# Side-chain swaps in an antibody Fv against a GlcG/HbpS family protein

The site on this GlcG/HbpS family heme-binding protein from Pseudomonas poses a mixed chemical problem: a binder meets a partly hydrophobic helical surface, loop hydroxyls and charges of both signs. Every structure and outcome described here is computed, and none comes from an assay.

Target sequence: MILTQSCLTLDLARHCLNATLQKASELNVRVSIAIVDVGGNLIHMAHMDGAPLQSRDIALNKALTAVGFGISTSQWQSRLERCSTAVQRGLPAQPTIALFGGGEPFRLTSQVIGAIGVSGASEAIDCECALAAIARATELLDLEQ

Starting Fv: VH: QVQLQESGPGLVKPSETLSLTCTVSGFTDKGVDDHWVRQAPGKGLEWLGVINRQGDTNYNTPFTSRLTISVDTSKNQFSLKLSSVTAADTAVYYCARLHRTAIKHWGQGTLVTVSS VL: EIVLTQSPDFQSVTPKEKVTITCRASQSVLFYLHWYQQKPDQSPKLLIKHAKTLHSGIPSRFSGSGSGTDFTLTINSLEAEDAATYYCQQFNNFPWTFGQGTKLEIK

The predicted pose of the binder on its target:
Amino acid sequence: MILTQSCLTLDLARHCLNATLQKASELNVRVSIAIVDVGGNLIHMAHMDGAPLQSRDIALNKALTAVGFGISTSQWQSRLERCSTAVQRGLPAQPTIALFGGGEPFRLTSQVIGAIGVSGASEAIDCECALAAIARATELLDLEQ
Amino acid sequence: QVQLQESGPGLVKPSETLSLTCTVSGFTDKGVDDHWVRQAPGKGLEWLGVINRQGDTNYNTPFTSRLTISVDTSKNQFSLKLSSVTAADTAVYYCARLHRTAIKHWGQGTLVTVSS
Amino acid sequence: EIVLTQSPDFQSVTPKEKVTITCRASQSVLFYLHWYQQKPDQSPKLLIKHAKTLHSGIPSRFSGSGSGTDFTLTINSLEAEDAATYYCQQFNNFPWTFGQGTKLEIK
């Protein structure tokens, strides 16, 4: 049995990372950015000069969480509130999970093809930076026909 | 040009299974998902579900127990089965194809009436 | 489930007027919102992708704006052929949902 999946390429990741860097500069913040493919492999990253040290791992964890669950990490605050106490305690304790905004999946059709994670500013700013990448990816994916 | 055409019986008896097939013609691109949407007379659009090329599905909540969507990629077809129908299932049924990031192609729709 | 509420439900409009239709989501859908046009006895037709992007072949008098929970479809200088029902549709979360529709008539 064989699984065939569409994967985000490095070329697309470069365009998306540049869009996120531009947004971060416009917002006058310093962030770490991680882009992973559908298998969770890191394919592109940046750590802006002056971004917090811990932001590297947090950005990666946001990307892994977004690609793994297939939803924006900003959705987890409300989703956890509807979960059992066991999930509320257990899920955040898992390695490589970040359940707060700044992680966004890349989509082609209804399929996740990769994800970006952004960390280093407020949660809202991290989300804005990540969404700049998603907007750029959406634009480019529509043009490739 | 991509074209979608629904086919199947226009009249179905209550408690039976509504069965429709959508045939897709034209160049089939990668990066597609296939959807069913219906519209009861005088009402709005209602999303029923989606199937991807691998056969993975997502169904609208009220239909999870009655709805089956399937795909035959070798024939460029996908189909709908809705079991245990009632008069409330009378609607125009549309097949639709999402290409890349948006539903760009719709069939012309077929009215299915559920009546004795 | 994300509920989309359109306003108005119905509007009678004069040609060349500017028309604004709104769509409000019960929770954020980011920019994952499309607009469709459905003329009487026809299939829906994609107008606007991702809140703002005109689909190819759609006249420039149509535009979309908004993000998050509040979205607007605007028709500048309405034409008689724009008489139709307009639907917003979110695709942020399954199940995908449509707004209830906004019917425009020309008069």

Numbering is sequential along each chain and follows no antibody scheme. In the starting model, heavy-chain D33, L98 and R100 engage target residues L108 to S110, while light-chain L30 and F31 cover the patch formed by target L131, I134 and A135. Heavy-chain T101 and light-chain K49 and H50 meet the helix at target T138 and D142.

## Heavy-chain L98->V

The heavy-chain L98->V mutant scores far below the parent sequence. Leucine rests against target T109, and the shorter valine may not reach as well. The mutant cannot be placed reliably on the target, however, so its contacts offer no explanation.

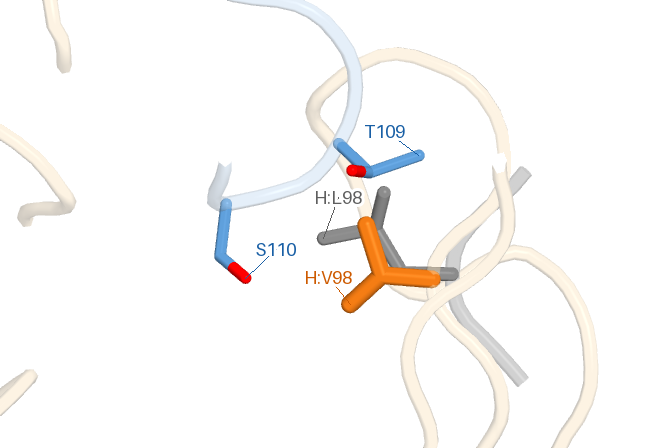
Heavy-chain L98->V beside target T109 and S110, with the old side chain gray, the new one orange and target residues blue. Each close-up shows one of several predicted models, with close polar atoms joined by dashes; a bond that most other predictions lack is treated as absent in the text.

## Heavy-chain G31->Y

Heavy-chain G31->Y is predicted to strengthen binding. Glycine only grazes target T109, whereas the tyrosine lies against target L108. The added hydrophobic contact plausibly outweighs the loss of a hydrogen bond from heavy-chain R100 to the backbone of target E144. The swap is carried forward.

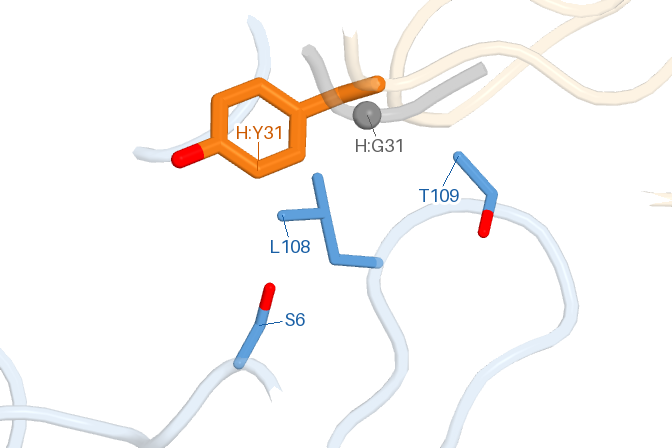
Heavy-chain G31->Y with target S6, L108 and T109.

## Heavy-chain D33->E / light-chain N93->T

The heavy-chain D33->E / light-chain N93->T mutant outperforms the parent sequence in silico. Glutamate keeps the aspartate's contact with target T109 and its hydrogen bonds to the side chain and backbone of target S110. It adds a hydrogen bond to T109 and packing against S110, probably through its longer reach. Light-chain T93 gives up the asparagine's hydrogen bond to target Q75. Both swaps are kept, although this mutant cannot separate their effects.

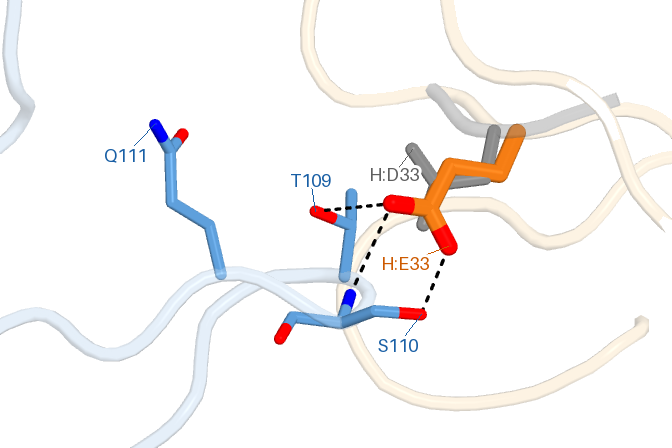
Heavy-chain D33->E with target T109, S110 and Q111.

## Heavy-chain T101->L / light-chain F31->Y

With heavy-chain T101->L / light-chain F31->Y, the predicted effect is neutral. Leucine stays against target T138 and D142 but trades the hydrogen bond to D142 for contact with target L141. The tyrosine covers target L131 and I134 but leaves A135. Heavy-chain R100 loses its packing and salt bridge with target E144 and meets L143, while heavy-chain H99 gains target E144 and Q145. These changes may cancel, and neither swap is kept.

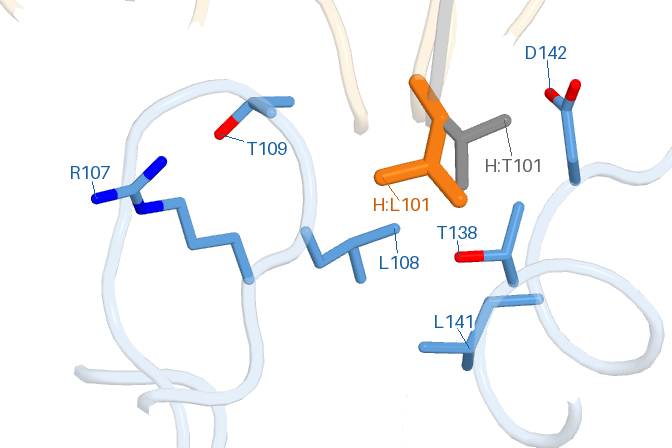
Heavy-chain T101->L with target residues including T138, L141 and D142.

## Light-chain F31->Y

Alone, light-chain F31->Y scores about level with the parent sequence. Either ring covers target L131, I134 and A135, and tyrosine adds hydrogen bonds to their backbone. Those bonds may only repay the cost of stripping water from the hydroxyl. Phenylalanine stays.

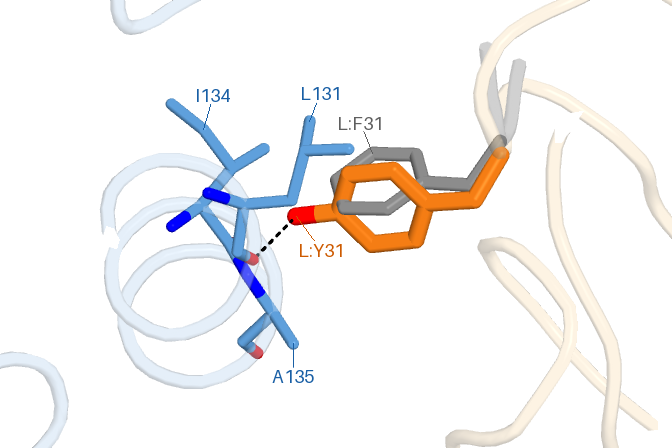
Light-chain F31->Y with target L131, I134 and A135.

## Light-chain F91->D

With light-chain F91->D, the modelled interaction gets stronger. Phenylalanine has no lasting contact with the target, whereas aspartate forms a salt bridge and a backbone hydrogen bond with target R107. Light-chain Y32 also settles against R107, while light-chain F31 leaves target L131. The gain could reflect either charge pairing or the removal of a bulky ring near the arginine. The swap joins the parent sequence.

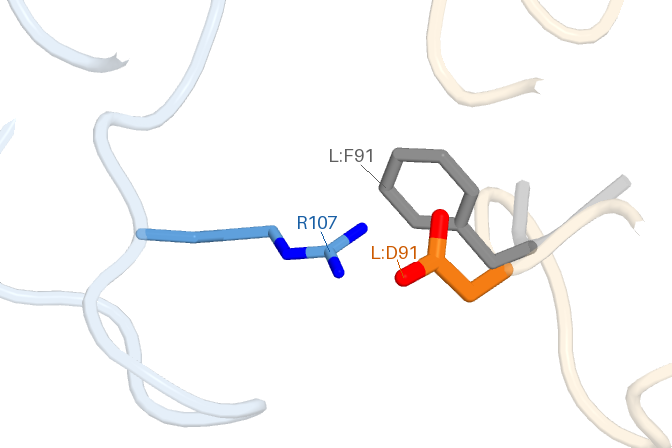
Light-chain F91->D with target R107.

## Light-chain Y32->I / H50->W

Light-chain Y32->I / H50->W underperforms in silico and is dropped. Isoleucine loses the tyrosine's contact with target R107, and light-chain D91 loses its salt bridge and hydrogen bond to that residue. Tryptophan keeps the histidine's contact with target T138 and extends to D142. Either the disturbed arginine site or the larger ring could be responsible.

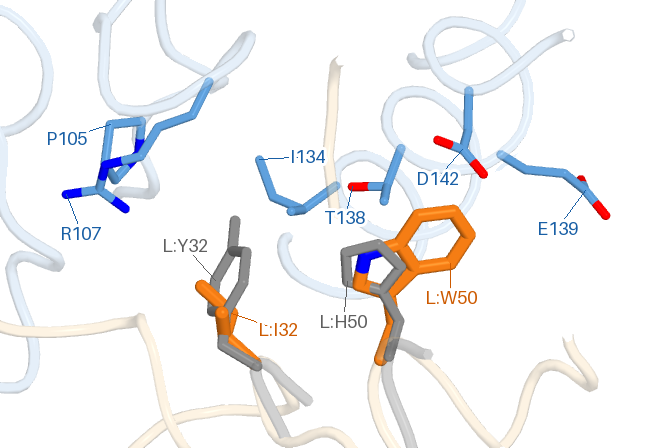
Light-chain Y32->I / H50->W with target residues including R107, T138 and D142.

## Heavy-chain L98->V in the current parent sequence

This time, heavy-chain L98->V leaves predicted binding about unchanged. Valine only brushes target T109, where leucine packs, and heavy-chain T101 loses contact with target T138. The swaps adopted since the first mutant may make the interface less dependent on this position. Leucine is retained.

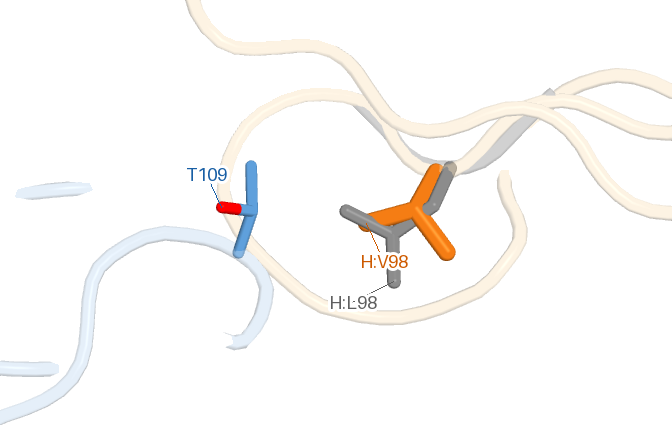
Heavy-chain L98->V with target T109.

## Heavy-chain H99->S / light-chain T93->N

Heavy-chain H99->S / light-chain T93->N performs much like the parent sequence in silico. Histidine skims target D142 and E144, and serine skims only D142. Asparagine restores the hydrogen bond to target Q75 without evident benefit, suggesting that this bond contributes little. Neither swap is adopted.

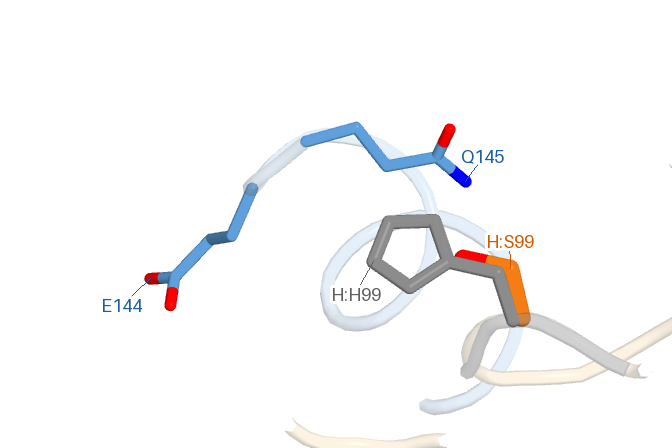
Heavy-chain H99->S with target E144 and Q145.

## Heavy-chain D29->S

The predicted effect of heavy-chain D29->S is negligible. Neither side chain holds a stable contact with the target, which probably explains why removing the charge matters little. Aspartate stays.

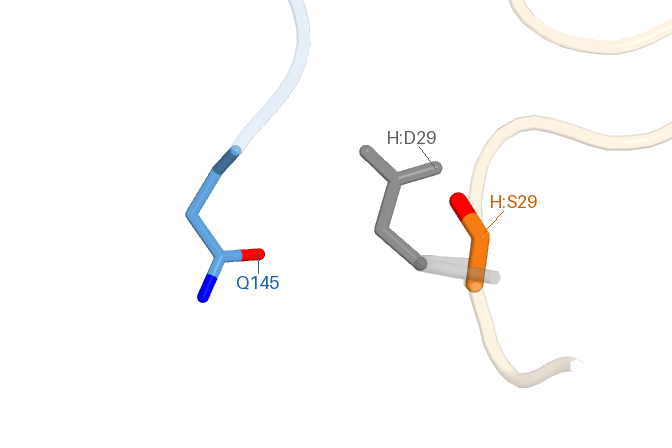
Heavy-chain D29->S with target Q145.

## Light-chain D91->S

Light-chain D91->S scores roughly level with the parent sequence. Serine barely reaches target R107, so the salt bridge and backbone hydrogen bond disappear, as does the packing of light-chain Y32 on R107. The earlier gain at this position may therefore owe more to removing phenylalanine than to adding a charge. Aspartate is retained.

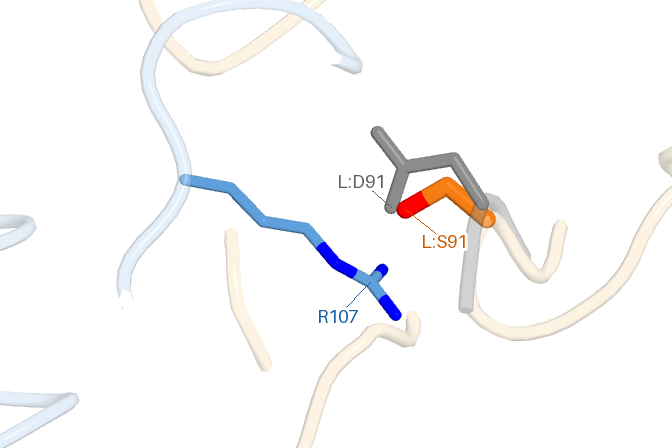
Light-chain D91->S with target R107.

## Heavy-chain L98->N / light-chain Y32->W

Heavy-chain L98->N / light-chain Y32->W is predicted to weaken binding greatly and is discarded. In the parent sequence, the leucine touches target T109 and the tyrosine touches target R107, but the mutant yields no dependable bound structure. A polar amide in a packed position or an oversized ring could each be costly, and the cause remains unresolved.

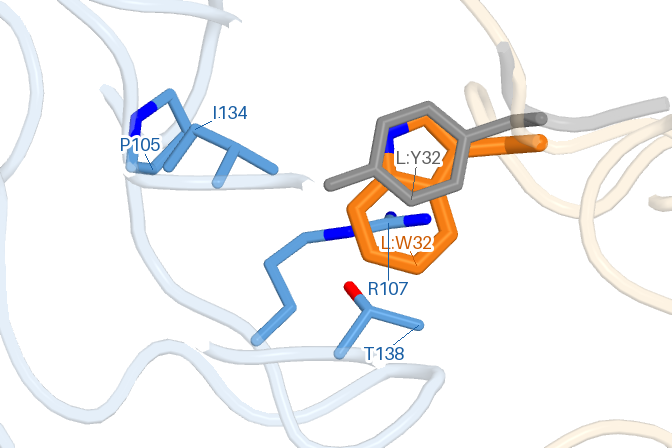
Light-chain Y32->W with target P105, R107, I134 and T138.

## Heavy-chain H99->S

With heavy-chain H99->S alone, the modelled interaction stays about as strong. Marginal contact with target D142 and E144 becomes marginal contact with D142, so there seems little to lose. Histidine stays. The result also suggests that light-chain T93->N is itself neutral, pointing to heavy-chain D33->E as the likelier source of the earlier paired gain.

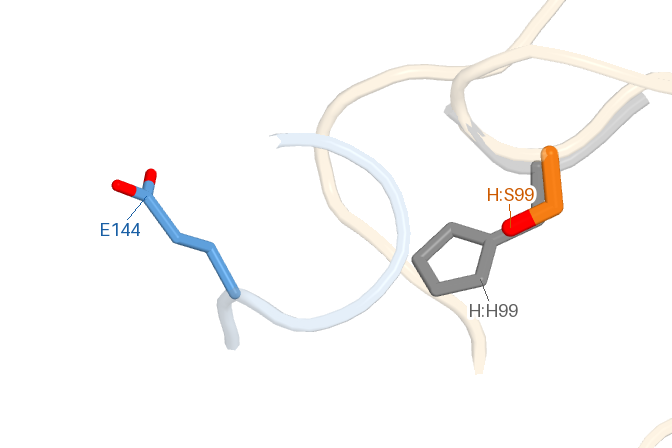
Heavy-chain H99->S with target E144.

## Heavy-chain H99->S / light-chain W96->Y

Heavy-chain H99->S / light-chain W96->Y makes no clear difference in silico, and neither swap is kept. Serine again only grazes target D142. Tyrosine lightly touches target R107 and S110, where tryptophan has no steady contact. Light-chain D91 loses its salt bridge to R107, another sign that this pairing may be dispensable.

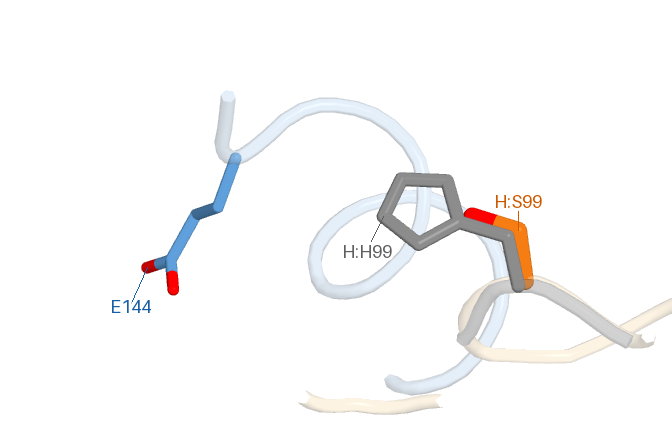
Heavy-chain H99->S beside target E144.

## Light-chain H50->L

For light-chain H50->L, the predicted effect is negative. Histidine lies against target T138, which leucine scarcely reaches. New packing of light-chain F31 on target L131 and light-chain K49 on target D142 does not compensate. A flat, polar ring may suit the threonine better than a branched hydrocarbon, and histidine is retained.

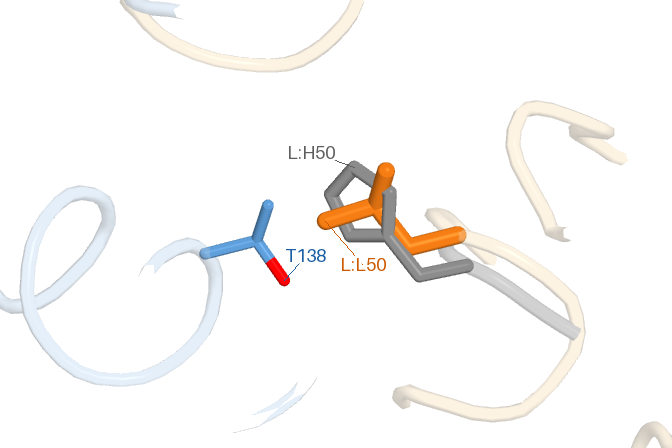
Light-chain H50->L with target T138.

## Heavy-chain R100->F / K104->N

The heavy-chain R100->F / K104->N mutant scores far below the parent sequence and is dropped. Phenylalanine preserves the arginine's packing on target L108 and its main-chain hydrogen bond with T109. It adds packing on target L141, E144 and Q145 but loses the hydrogen bond to the L141 backbone. Asparagine forfeits the lysine's salt bridges to target D142 and E144. Removing positive charge beside this acidic stretch is a likely cause, though neither swap is tested alone.

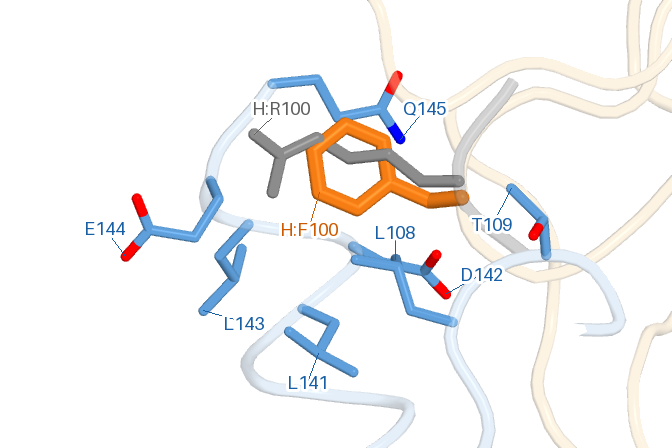
Heavy-chain R100->F with target residues including L108, T109, L141, E144 and Q145.

## The resulting design and the target's preferences

The best design combines heavy-chain G31->Y / D33->E with light-chain F91->D / N93->T. It scores far above the starting Fv, and its interface is predicted with confidence.

Final Fv: VH: QVQLQESGPGLVKPSETLSLTCTVSGFTDKYVEDHWVRQAPGKGLEWLGVINRQGDTNYNTPFTSRLTISVDTSKNQFSLKLSSVTAADTAVYYCARLHRTAIKHWGQGTLVTVSS VL: EIVLTQSPDFQSVTPKEKVTITCRASQSVLFYLHWYQQKPDQSPKLLIKHAKTLHSGIPSRFSGSGSGTDFTLTINSLEAEDAATYYCQQDNTFPWTFGQGTKLEIK

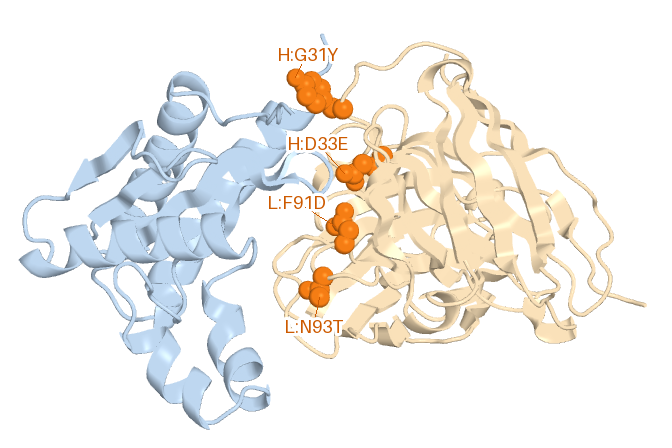
The whole final complex, with the target pale blue, the binder pale orange and the side chains that differ from the start as orange spheres.

Along target L108 to S110, the predictions favor tyrosine at heavy-chain position 31 for packing and, probably, glutamate at 33 for hydrogen bonding. Leucine is the safest choice at heavy-chain 98, since valine is tolerated in only one background. Near target R107, they favor a small polar residue at light-chain 91, whether charged or not, with light-chain Y32 left in place.

On the helix, the predictions accept phenylalanine or tyrosine at light-chain 31 and favor histidine over leucine at light-chain 50. They also appear to favor positive charge toward the target's acidic end, where heavy-chain K104 and light-chain K49 form salt bridges and heavy-chain R100 bonds to the backbone. Heavy-chain positions 29 and 99 tolerate serine. The combinations to avoid are heavy-chain R100->F / K104->N, light-chain Y32->I / H50->W, and heavy-chain L98->N / light-chain Y32->W.